User: A phenylalanine sits beside a tryptophan in a loop of ribosome-binding factor A from Wolinella succinogenes, and an antibody Fv is modelled against that site.

The target sequence is: MKEKSVKLQRTESLLKEVIPEALSTLSDTRLNSLGVVEVDCSKGKYHAEVYLDAPFATPEEKREILRQLRLAEGTIRDHCLSATGWFKCPRFHFNFDDSTDKANRLDAIFEQLKKERES

The starting Fv is: VH: QVQLQQSGPRLVRPSQTLSLTCAISGDSVSNTKVGWSWIRQSPSRGLEWLGRTIYNSRWRNYYAVSVKSRITVNPDTSRNQFTLQLNSVTPEDTALYYCARIQPIDYEEYYFDYWGQGTLVTVSS VL: QSALTQPASVSGSPGQSITISCTGTSSDVGGLEDVSWYQQHPDKAPKVLLYDVSKRPSGVSSRFSGSKSGNTASLTISGLQAEDQADYHCSSYVYKLGAVFGGGTKLTVL

In silico complex, binder last:
């Protein structure tokens, strides 16, 4: 919706390049081949939303991947700082969903709850 | 009130290591809000950033591609200074060398707010 | 040649305004969102005049102002004084290269 500044677009583009590079250095095979679809820094300079792609992972596998990424965030950020020469690196929040997928899952949950009440 | 005082030899022979020191007063080399950099100036290349060190959870160095294989920038917290080492020098490394404090603006942007007095280093046999 | 291009020299008379340009010469320079400017008198270290395009550090005269348009940043000196005679350098961050400086502009005050 909002028009992004050149600085913000440049930051997001750099992170889209460097985050997959950082992931590829990890020994964990669940993490080291993940794709990065989008990076969104519009919520502030201290946070980056990182949207991942793992097309063949089950929902349970995706939850475990996110858990492991939170544990590895320090290593990932360290690589990004070294590769970019930046003075600061935002904290990463890793996602498989955008707002549309989240809304669709909530709709599915409500439909299941409706079925349970009707039975 | 921040002052950067440089020292080091002015003449270095080809293939040797150039070593310069920058002593800091009015600030700490371990100040997490700033960085510490070396820049050189020559008639043929103008001002050329060489590299810097910062403290962010650990000491982190970043070097210009042109000198990356030969350069080391080291902090010394006990003496409140930082040093430049440039290995395997050639006459093309003859320049006026400055140390400078980096004032970050954002993730990657910065400016150099305090500079040392400069040290002219000549590389010749 | 540097990724940032400046005119080699400019001149002006006391009291006039002059402008020094700094133009990005490659796609890697970006939009010059972070340009800083340095004044250097003969045999002296550079001194920062502006950062982040137009911001002045404490103690820098309001006669120094900055702007940008596209790939060109500009330093404007109003009310030119004899002491403004110096070299002026622009700088911008370039990914993987670090800080890059323009070739410098010699300002002569006539």
């Amino acid at each position: 919706m909002k028009e992004k500044s050149v600085k913000l677009q440049r930051t997001e583009s750099l992170l889209k390049e460097v985050i997959p590079e950082a992931l590829s250095t990890l020994s964990d095979t669940r993490l080291n081949s993940l794709g990065v679809v989008e990076v969104d820094c519009s919520k502030g300079k201290y946070h980056a939303e990182v949207y991942l792609d793992a097309p063949f992972a089950t929902p349970e596998e995706k939850r475990e991947i996110l858990r492991q990424l939170r544990l590895a965030e320090g290593t990932i950020r360290d690589h990004c700082l070294s590769a970019t020469g930046w003075f600061k690196c935002p904290r990463f929040h890793f996602n498989f969903d955008d707002s549309t997928d989240k809304a669709n899952r909530l709709d599915a949950i409500f439909e299941q709850l409706k079925k349970e009440r009707e039975s | 009130q921040v002052q950067l005082q440089q020292s080091g030899p002015r003449l270095v022979r080809p293939s040797q290591t150039l070593s310069l020191t920058c002593a800091i007063s009015g600030d700490s080399v371990s100040n997490t809000k700033v960085g510490w950099s070396w820049i050189r100036q020559s008639p043929s290349r103008g001002l050329e950033w060489l590299g810097r060190t910062i403290y962010n959870s650990r000491w982190r160095n970043y070097y210009a591609v042109s000198v990356k294989s030969r350069i080391t920038v080291n902090p010394d917290t006990s003496r409140n200074q930082f040093t430049l080492q440039l290995n395997s020098v050639t006459p093309e490394d003859t320049a006026l060398y400055y140390c400078a404090r980096i004032q970050p603006i954002d993730y990657e942007e910065y400016y150099f707010d305090y500079w040392g007095q400069g040290t002219l280093v000549t590389v010749s046999s | 040649q540097s990724a940032l291009t400046q005119p080699a020299s400019v001149s002006g008379s006391p009291g006039q305004s002059i402008t020094i340009s700094c133009t990005g010469t490659s796609s890697d320079v970006g939009g010059l969102e972070d340009v800083s400017w340095y004044q250097q008198h003969p045999d002296k270290a550079p001194k920062v005049l502006l950062y982040d395009v137009s911001k002045r550090p404490s103690g820098v005269s309001s006669r120094f102002s900055g702007s940008k348009s596209g790939n060109t940043a500009s330093l404007t000196i109003s009310g030119l004084q004899a002491e403004d005679q110096a070299d002026y350098h622009c700088s911008s961050y370039v990914y993987k290269l670090g800080a890059v400086f323009g070739g410098g502009t010699k300002l002569t005050v006539l």

How do they meet?

Expert: Structures and effects alike come from computer prediction, with nothing measured in a lab. Numbering runs sequentially along each chain, not by an antibody scheme.

That phenylalanine, target Phe87, lies among heavy-chain Ile54, Ile102, Pro104 and Tyr110, and its backbone hydrogen-bonds to that of heavy-chain Tyr107. Heavy-chain Arg58 and Arg60 pair with target Asp78, while the light chain meets the helix carrying target Val6, Lys7 and Leu14. This Fv is the working design, against which each mutant is compared until a better one replaces it.

User: What does light-chain p.Gly31Phe do?

Expert: Its predicted effect is neutral. The CDR-L1 glycine has no lasting contact, whereas phenylalanine rests against target Val6 and hydrogen-bonds through its backbone to target Arg10. Contacts around target Lys7 also rearrange, with losses that may offset the gains.

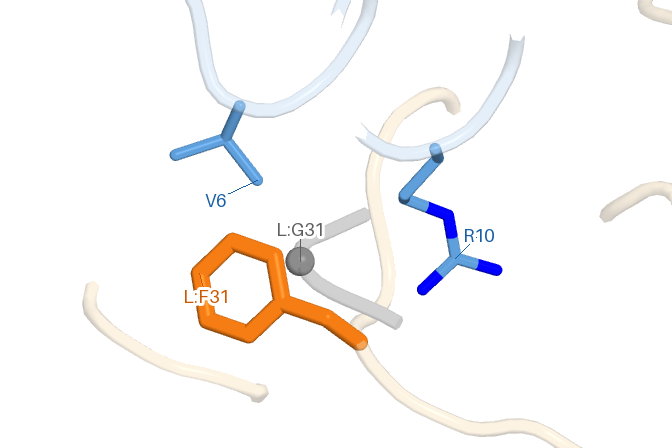
Light-chain p.Gly31Phe is shown with the old residue in gray, the new one in orange, and target Val6 and Arg10 in blue. The close-ups each come from a single predicted structure, whose polar contacts are dashed; the description keeps to bonds found in a majority of the models.

User: And heavy-chain p.Tyr110Ile, in CDR-H3?

Expert: Affinity is expected to stay about the same. Isoleucine lies against target Phe87 as tyrosine does, which suggests that this contact needs a hydrophobic surface but not necessarily a ring. The working design keeps its tyrosine.

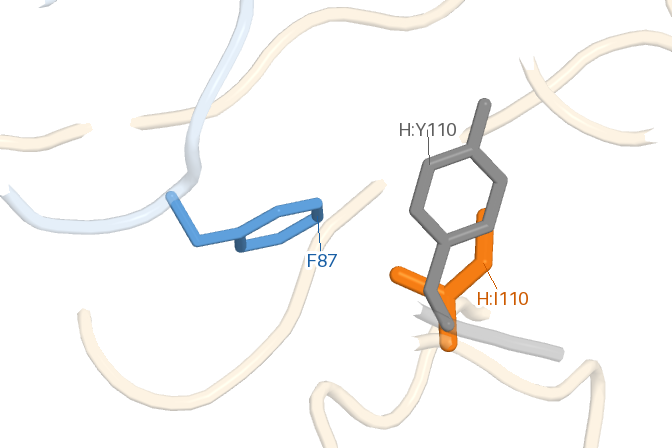
Heavy-chain p.Tyr110Ile is shown with target Phe87.

User: What about heavy-chain p.Arg58Asn?

Expert: No real change in affinity is predicted. This CDR-H2 arginine forms a salt bridge with target Asp78, and asparagine finds no consistent partner. Heavy-chain Arg60 still pairs with that aspartate, which may make the loss tolerable.

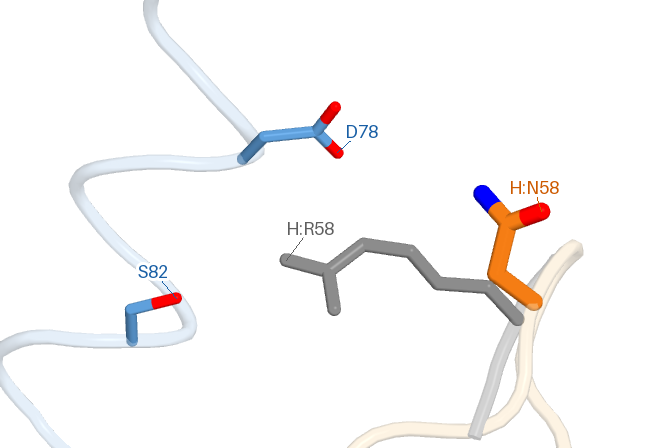
Heavy-chain p.Arg58Asn appears with target Asp78 and Ser82.

User: How does heavy-chain p.Arg60Trp fare in the same loop?

Expert: It is expected to reduce affinity. Arginine pairs with target Asp78 and leans on target Leu81; tryptophan touches both but cannot complement the charge. Heavy-chain Asn56 also loses its hydrogen bond to the target Phe87 backbone, and light-chain Asp52 its salt bridge to target Lys7. The missing charge and the added bulk may both contribute.

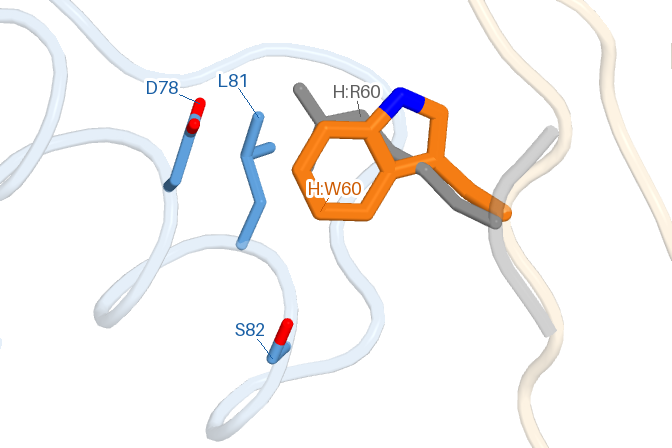
Target Asp78, Leu81 and Ser82 are drawn with heavy-chain p.Arg60Trp.

User: What happens with light-chain p.Glu33Tyr?

Expert: The predicted effect is positive, and this mutant becomes the working design. The CDR-L1 glutamate lies against target Val6 and Lys7, while tyrosine lies against target Val6 and Arg10. An aromatic ring plausibly offers a better surface for valine's methyl groups and arginine's long, flat-ended side chain.

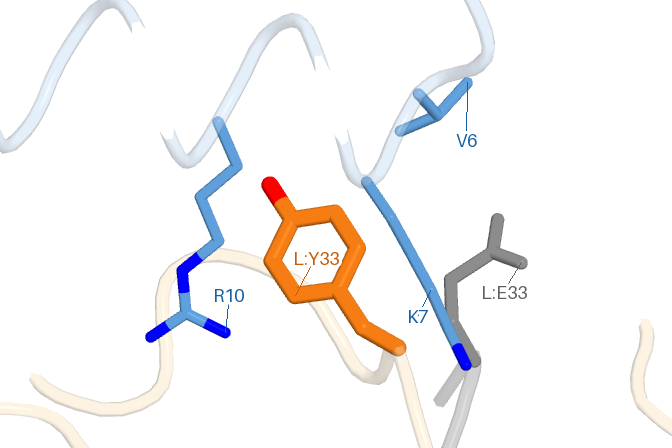
Light-chain p.Glu33Tyr is shown with target Val6, Lys7 and Arg10.

User: And heavy-chain p.Pro104Glu?

Expert: This substitution is expected to leave affinity essentially unchanged. Glutamate preserves the CDR-H3 proline's contact with target Phe87 and adds a salt bridge to target Lys88. However, heavy-chain Tyr107 comes away from target Trp86, and light-chain Tyr33 from target Val6, perhaps cancelling any benefit.

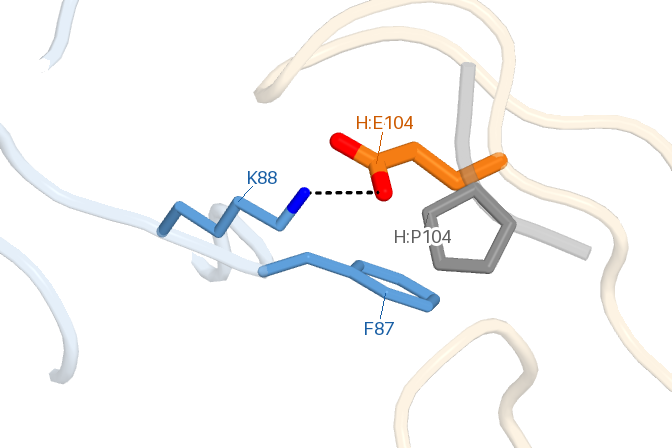
Heavy-chain p.Pro104Glu appears with target Phe87 and Lys88.

User: What is predicted for heavy-chain p.Arg52Asn?

Expert: The predicted effect is negligible. The CDR-H2 arginine hydrogen-bonds to the backbone of target Gly85, whereas the shorter asparagine only grazes target Phe87. New hydrogen bonds from heavy-chain Arg58 and Arg60 to target Ser82 may compensate.

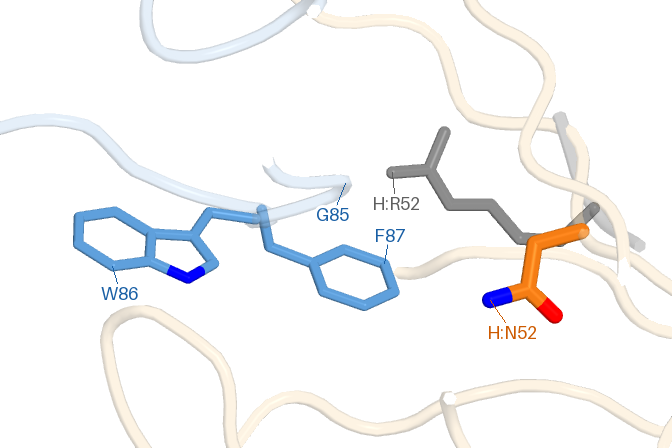
Heavy-chain p.Arg52Asn is shown with target Gly85, Trp86 and Phe87.

User: What about heavy-chain p.Glu109Tyr?

Expert: It is expected to enhance affinity slightly, and it joins the working design. Just before the substitution, this CDR-H3 glutamate forms a salt bridge with target Lys7. Tyrosine instead lies along that lysine and hydrogen-bonds to target Arg10. Engaging both helix residues seems to be worth a little more than the charge pair.

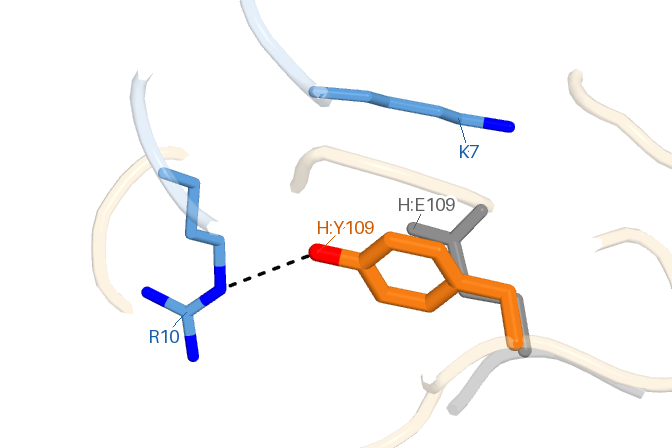
Target Lys7 and Arg10 are drawn with heavy-chain p.Glu109Tyr.

User: And heavy-chain p.Lys33Val, in CDR-H1?

Expert: Predicted affinity holds level. Neither lysine nor valine keeps a contact with the target, so this position probably matters little to the interface, although a few contacts shift elsewhere.

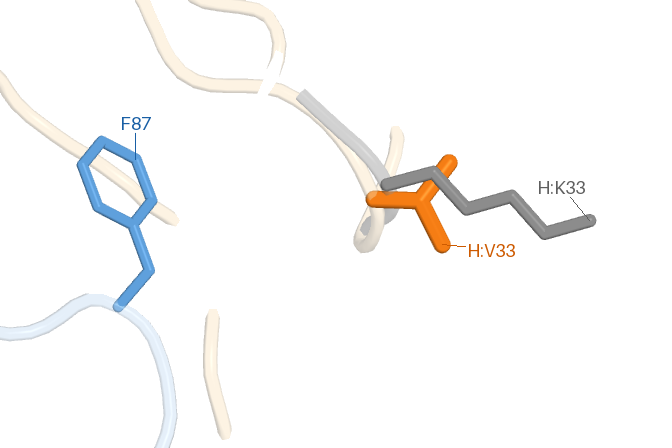
Heavy-chain p.Lys33Val is shown with target Phe87.

User: How does heavy-chain p.Pro104Leu fare?

Expert: Here the predicted effect is negative. Leucine and proline both touch target Phe87, so the local contacts do not explain it. Elsewhere, a salt bridge between light-chain Asp34 and target Lys7 disappears. Proline cannot be strictly required, since glutamate is tolerated; perhaps it shapes the loop in a way that glutamate's salt bridge makes up for and leucine does not.

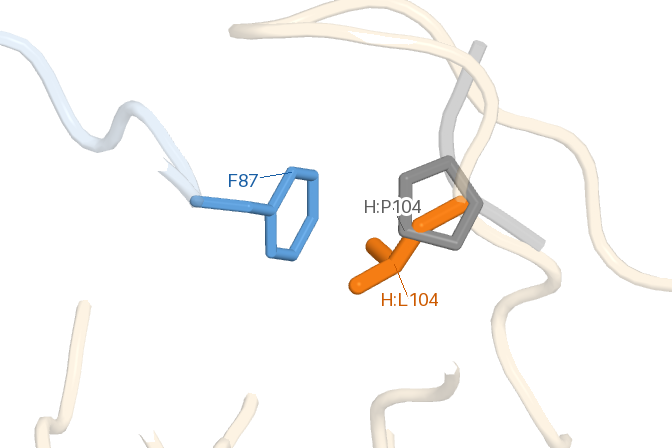
Heavy-chain p.Pro104Leu appears with target Phe87.

User: What does heavy-chain p.Asp106Gln do?

Expert: The predicted effect is probably negative, though that is uncertain. The CDR-H3 aspartate only brushes target Lys7, and glutamine is just as marginal against target Lys7 and Phe87. Any cost may be indirect: neighbouring heavy-chain Tyr107 lets go of target Lys45, and light-chain Asp34 no longer pairs with target Lys7.

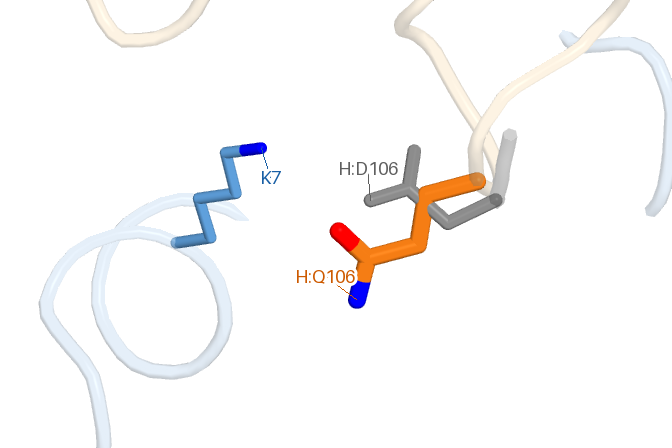
Heavy-chain p.Asp106Gln is shown with target Lys7.

User: And light-chain p.Asp52Gln, in CDR-L2?

Expert: Little or no change in affinity is expected. Aspartate's salt bridge with target Lys7 gives way to a glancing contact from glutamine. Light-chain Asp34 still pairs with that lysine, which may be why an uncharged polar residue is tolerated here.

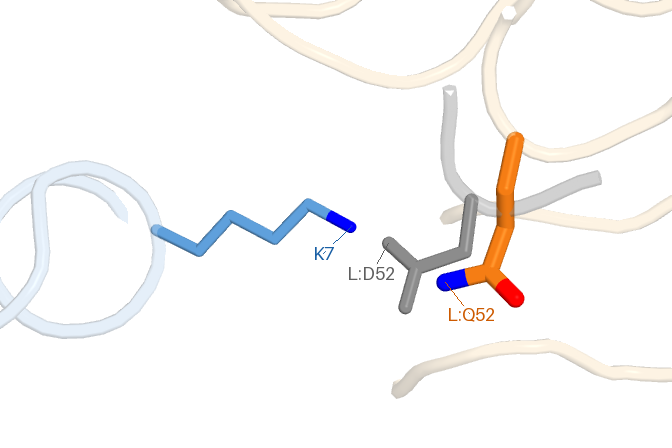
Light-chain p.Asp52Gln appears with target Lys7.

User: What happens with light-chain p.Tyr95Glu?

Expert: This mutant is expected to reduce affinity. The CDR-L3 tyrosine rests on target Leu14 and Thr84. Glutamate still reaches the leucine but loses the threonine, and it brings a negative charge close to target Glu17. Repulsion and poorer packing are the likely costs.

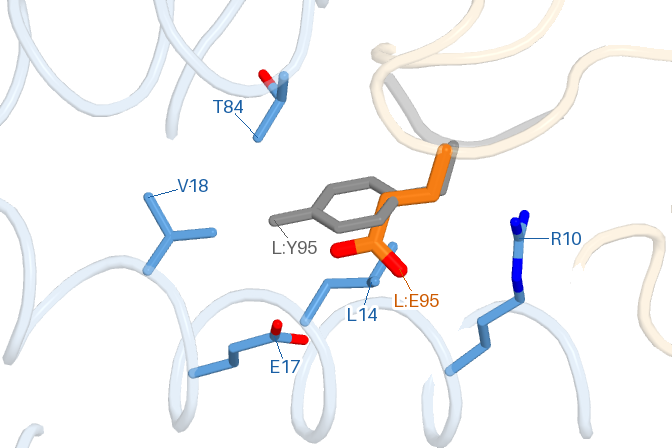
Light-chain p.Tyr95Glu is shown with target Arg10, Leu14, Glu17, Val18 and Thr84.

User: What about the reversion, light-chain p.Tyr33Glu?

Expert: In this background the predicted effect is neutral, and the working design retains tyrosine. Glutamate trades the ring's contact with target Arg10 for packing and a backbone hydrogen bond with target Lys7, while still touching target Val6. The earlier advantage of tyrosine does not show here, possibly because heavy-chain Tyr109 and Glu108 engage target Arg10 in this mutant.

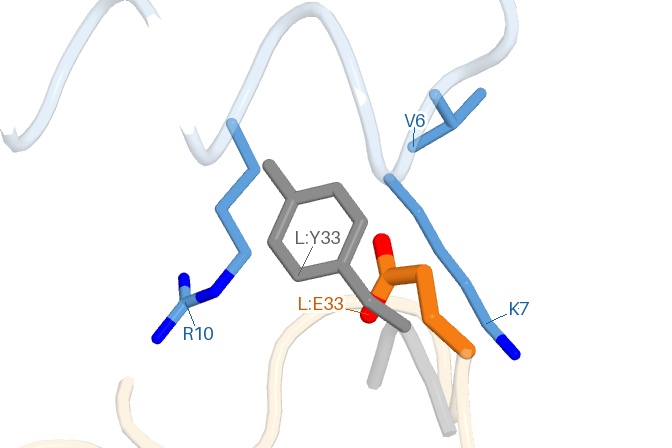
Target Val6, Lys7 and Arg10 are drawn with light-chain p.Tyr33Glu.

User: And heavy-chain p.Val34Ile?

Expert: It is expected to make no appreciable difference to affinity. Valine and isoleucine both merely skim target Phe87 from CDR-H1, so the extra carbon seems to add no useful packing.

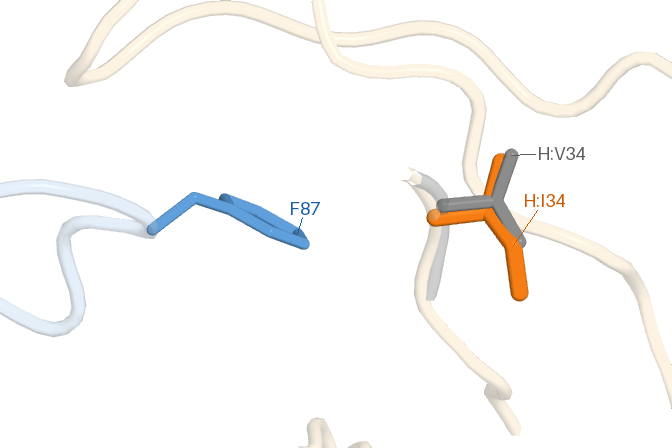
Heavy-chain p.Val34Ile is shown with target Phe87.

User: What is predicted for heavy-chain p.Glu108Tyr?

Expert: The substitution is expected to enhance affinity, and it is carried into the working design. The CDR-H3 glutamate pairs with target Arg10 and lies against target Trp86; tyrosine gives up the salt bridge and stays against the tryptophan. Light-chain Tyr93 gains a hydrogen bond to target Trp86, and heavy-chain Tyr62, in the framework, now touches target Ala83 and hydrogen-bonds to its backbone. An aromatic neighbour may suit the tryptophan better and help seat this stretch of the target.

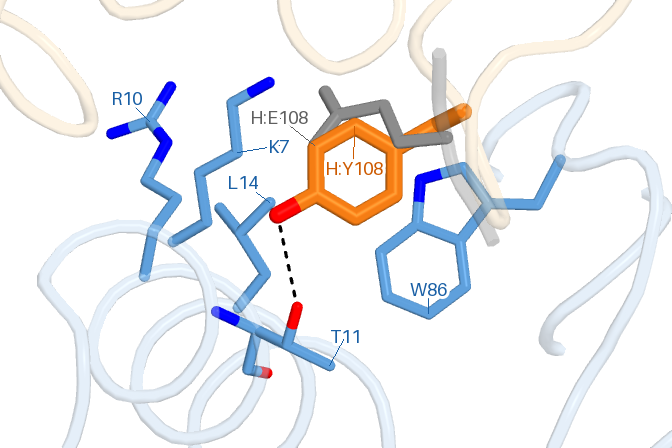
Heavy-chain p.Glu108Tyr appears with target Lys7, Arg10, Thr11, Leu14 and Trp86.

User: How does heavy-chain p.Val34Tyr fare?

Expert: A neutral effect is predicted. Valine has no persistent target contact in the current working design, and tyrosine only just reaches target Phe87. Meanwhile heavy-chain Ile102 and Tyr110 come off that ring, so the added bulk appears to rearrange the pocket without improving it.

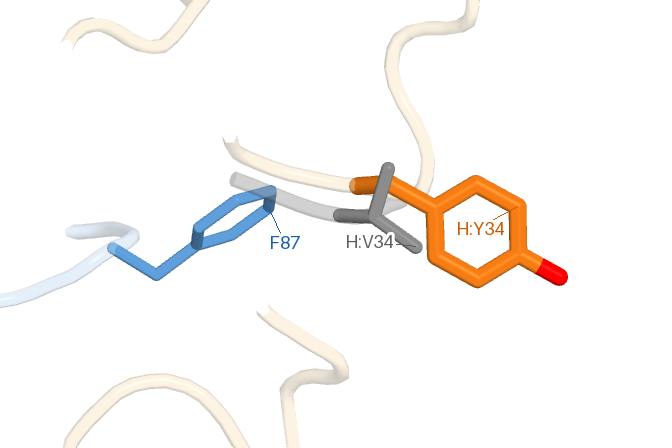
Heavy-chain p.Val34Tyr is shown with target Phe87.

User: What does light-chain p.Tyr33Glu do in the current working design?

Expert: This time the predicted effect is negative, so tyrosine stays. In place of the ring's packing against target Val6 and Arg10, glutamate touches target Val6 and Lys7 and even forms a salt bridge with the arginine. Yet light-chain Tyr93 loses its hydrogen bond to target Trp86, and heavy-chain Tyr62 and light-chain Lys96 stop packing against target Ala83. The same reversion is neutral before heavy-chain Tyr108 arrives, which suggests that these tyrosines support a shared arrangement of the interface.

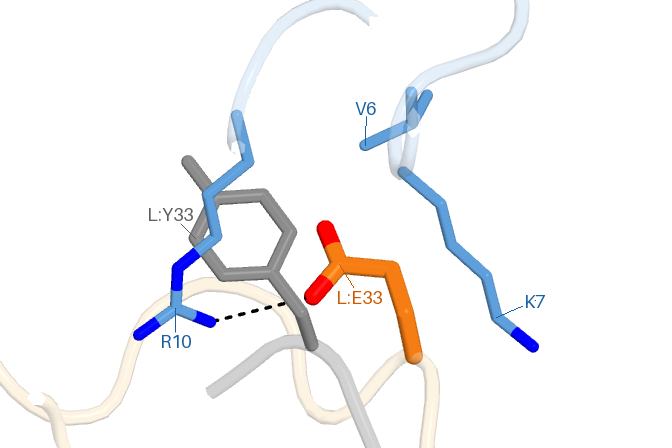
Light-chain p.Tyr33Glu appears with target Val6, Lys7 and Arg10.

User: And light-chain p.Asp52Ala?

Expert: It is expected to reduce affinity greatly. Aspartate forms a salt bridge with target Lys7, but the alanine mutant cannot be placed reliably on the target, so its contacts are unknown. Charge alone is an incomplete explanation, because glutamine is tolerated in an earlier background. The position may need a polar side chain long enough to approach the lysine, or the current design may depend more on that salt bridge.

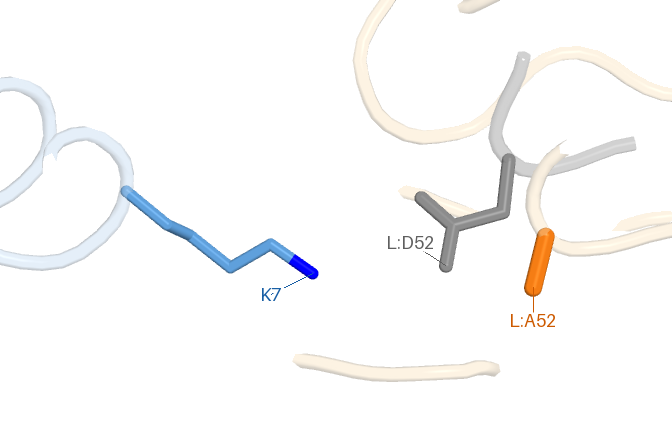
Light-chain p.Asp52Ala is shown with target Lys7.

User: Which design comes out best overall?

Expert: The best combines light-chain p.Glu33Tyr with heavy-chain p.Glu109Tyr and p.Glu108Tyr. Together they are expected to enhance affinity greatly over the starting Fv, although confidence in the modelled interface is only moderate.

Its sequence is: VH: QVQLQQSGPRLVRPSQTLSLTCAISGDSVSNTKVGWSWIRQSPSRGLEWLGRTIYNSRWRNYYAVSVKSRITVNPDTSRNQFTLQLNSVTPEDTALYYCARIQPIDYYYYYFDYWGQGTLVTVSS VL: QSALTQPASVSGSPGQSITISCTGTSSDVGGLYDVSWYQQHPDKAPKVLLYDVSKRPSGVSSRFSGSKSGNTASLTISGLQAEDQADYHCSSYVYKLGAVFGGGTKLTVL

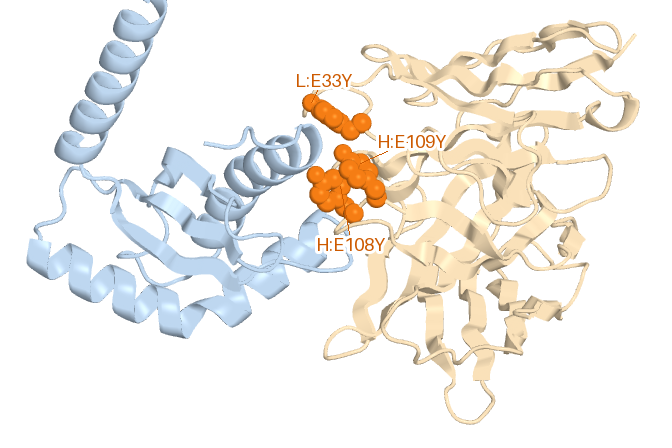
The whole final complex is shown with the target in pale blue, the binder in pale orange, and the side chains that differ from the start as orange spheres.

User: So what does this target want from a binder?

Expert: The predictions favor a hydrophobic pocket for target Phe87, built from heavy-chain Ile54, Ile102, Pro104 and Tyr110, with isoleucine also accepted at the last position. Heavy-chain Asn56 and Tyr107 hydrogen-bond to that phenylalanine's backbone. Tyrosines surround the adjoining stretch: heavy-chain Tyr108 and light-chain Tyr93 meet target Trp86, heavy-chain Tyr62 runs along target Ser82 to Gly85, and light-chain Tyr95 covers target Leu14 and Thr84.

Although target Lys7 and Arg10 are positive, the predictions favor tyrosine over glutamate nearby: plainly at heavy-chain position 108, slightly at heavy-chain 109, and depending on background at light-chain 33. Complementary charge remains at particular spots, with heavy-chain Arg60 facing target Asp78, and light-chain Asp34 and Asp52 facing target Lys7.

They disfavor alanine at light-chain 52 most strongly, and also glutamate at light-chain 95, tryptophan at heavy-chain 60, leucine at heavy-chain 104 and probably glutamine at heavy-chain 106. Extra bulk at the rim, at light-chain 31 or heavy-chain 34, brings no predicted gain.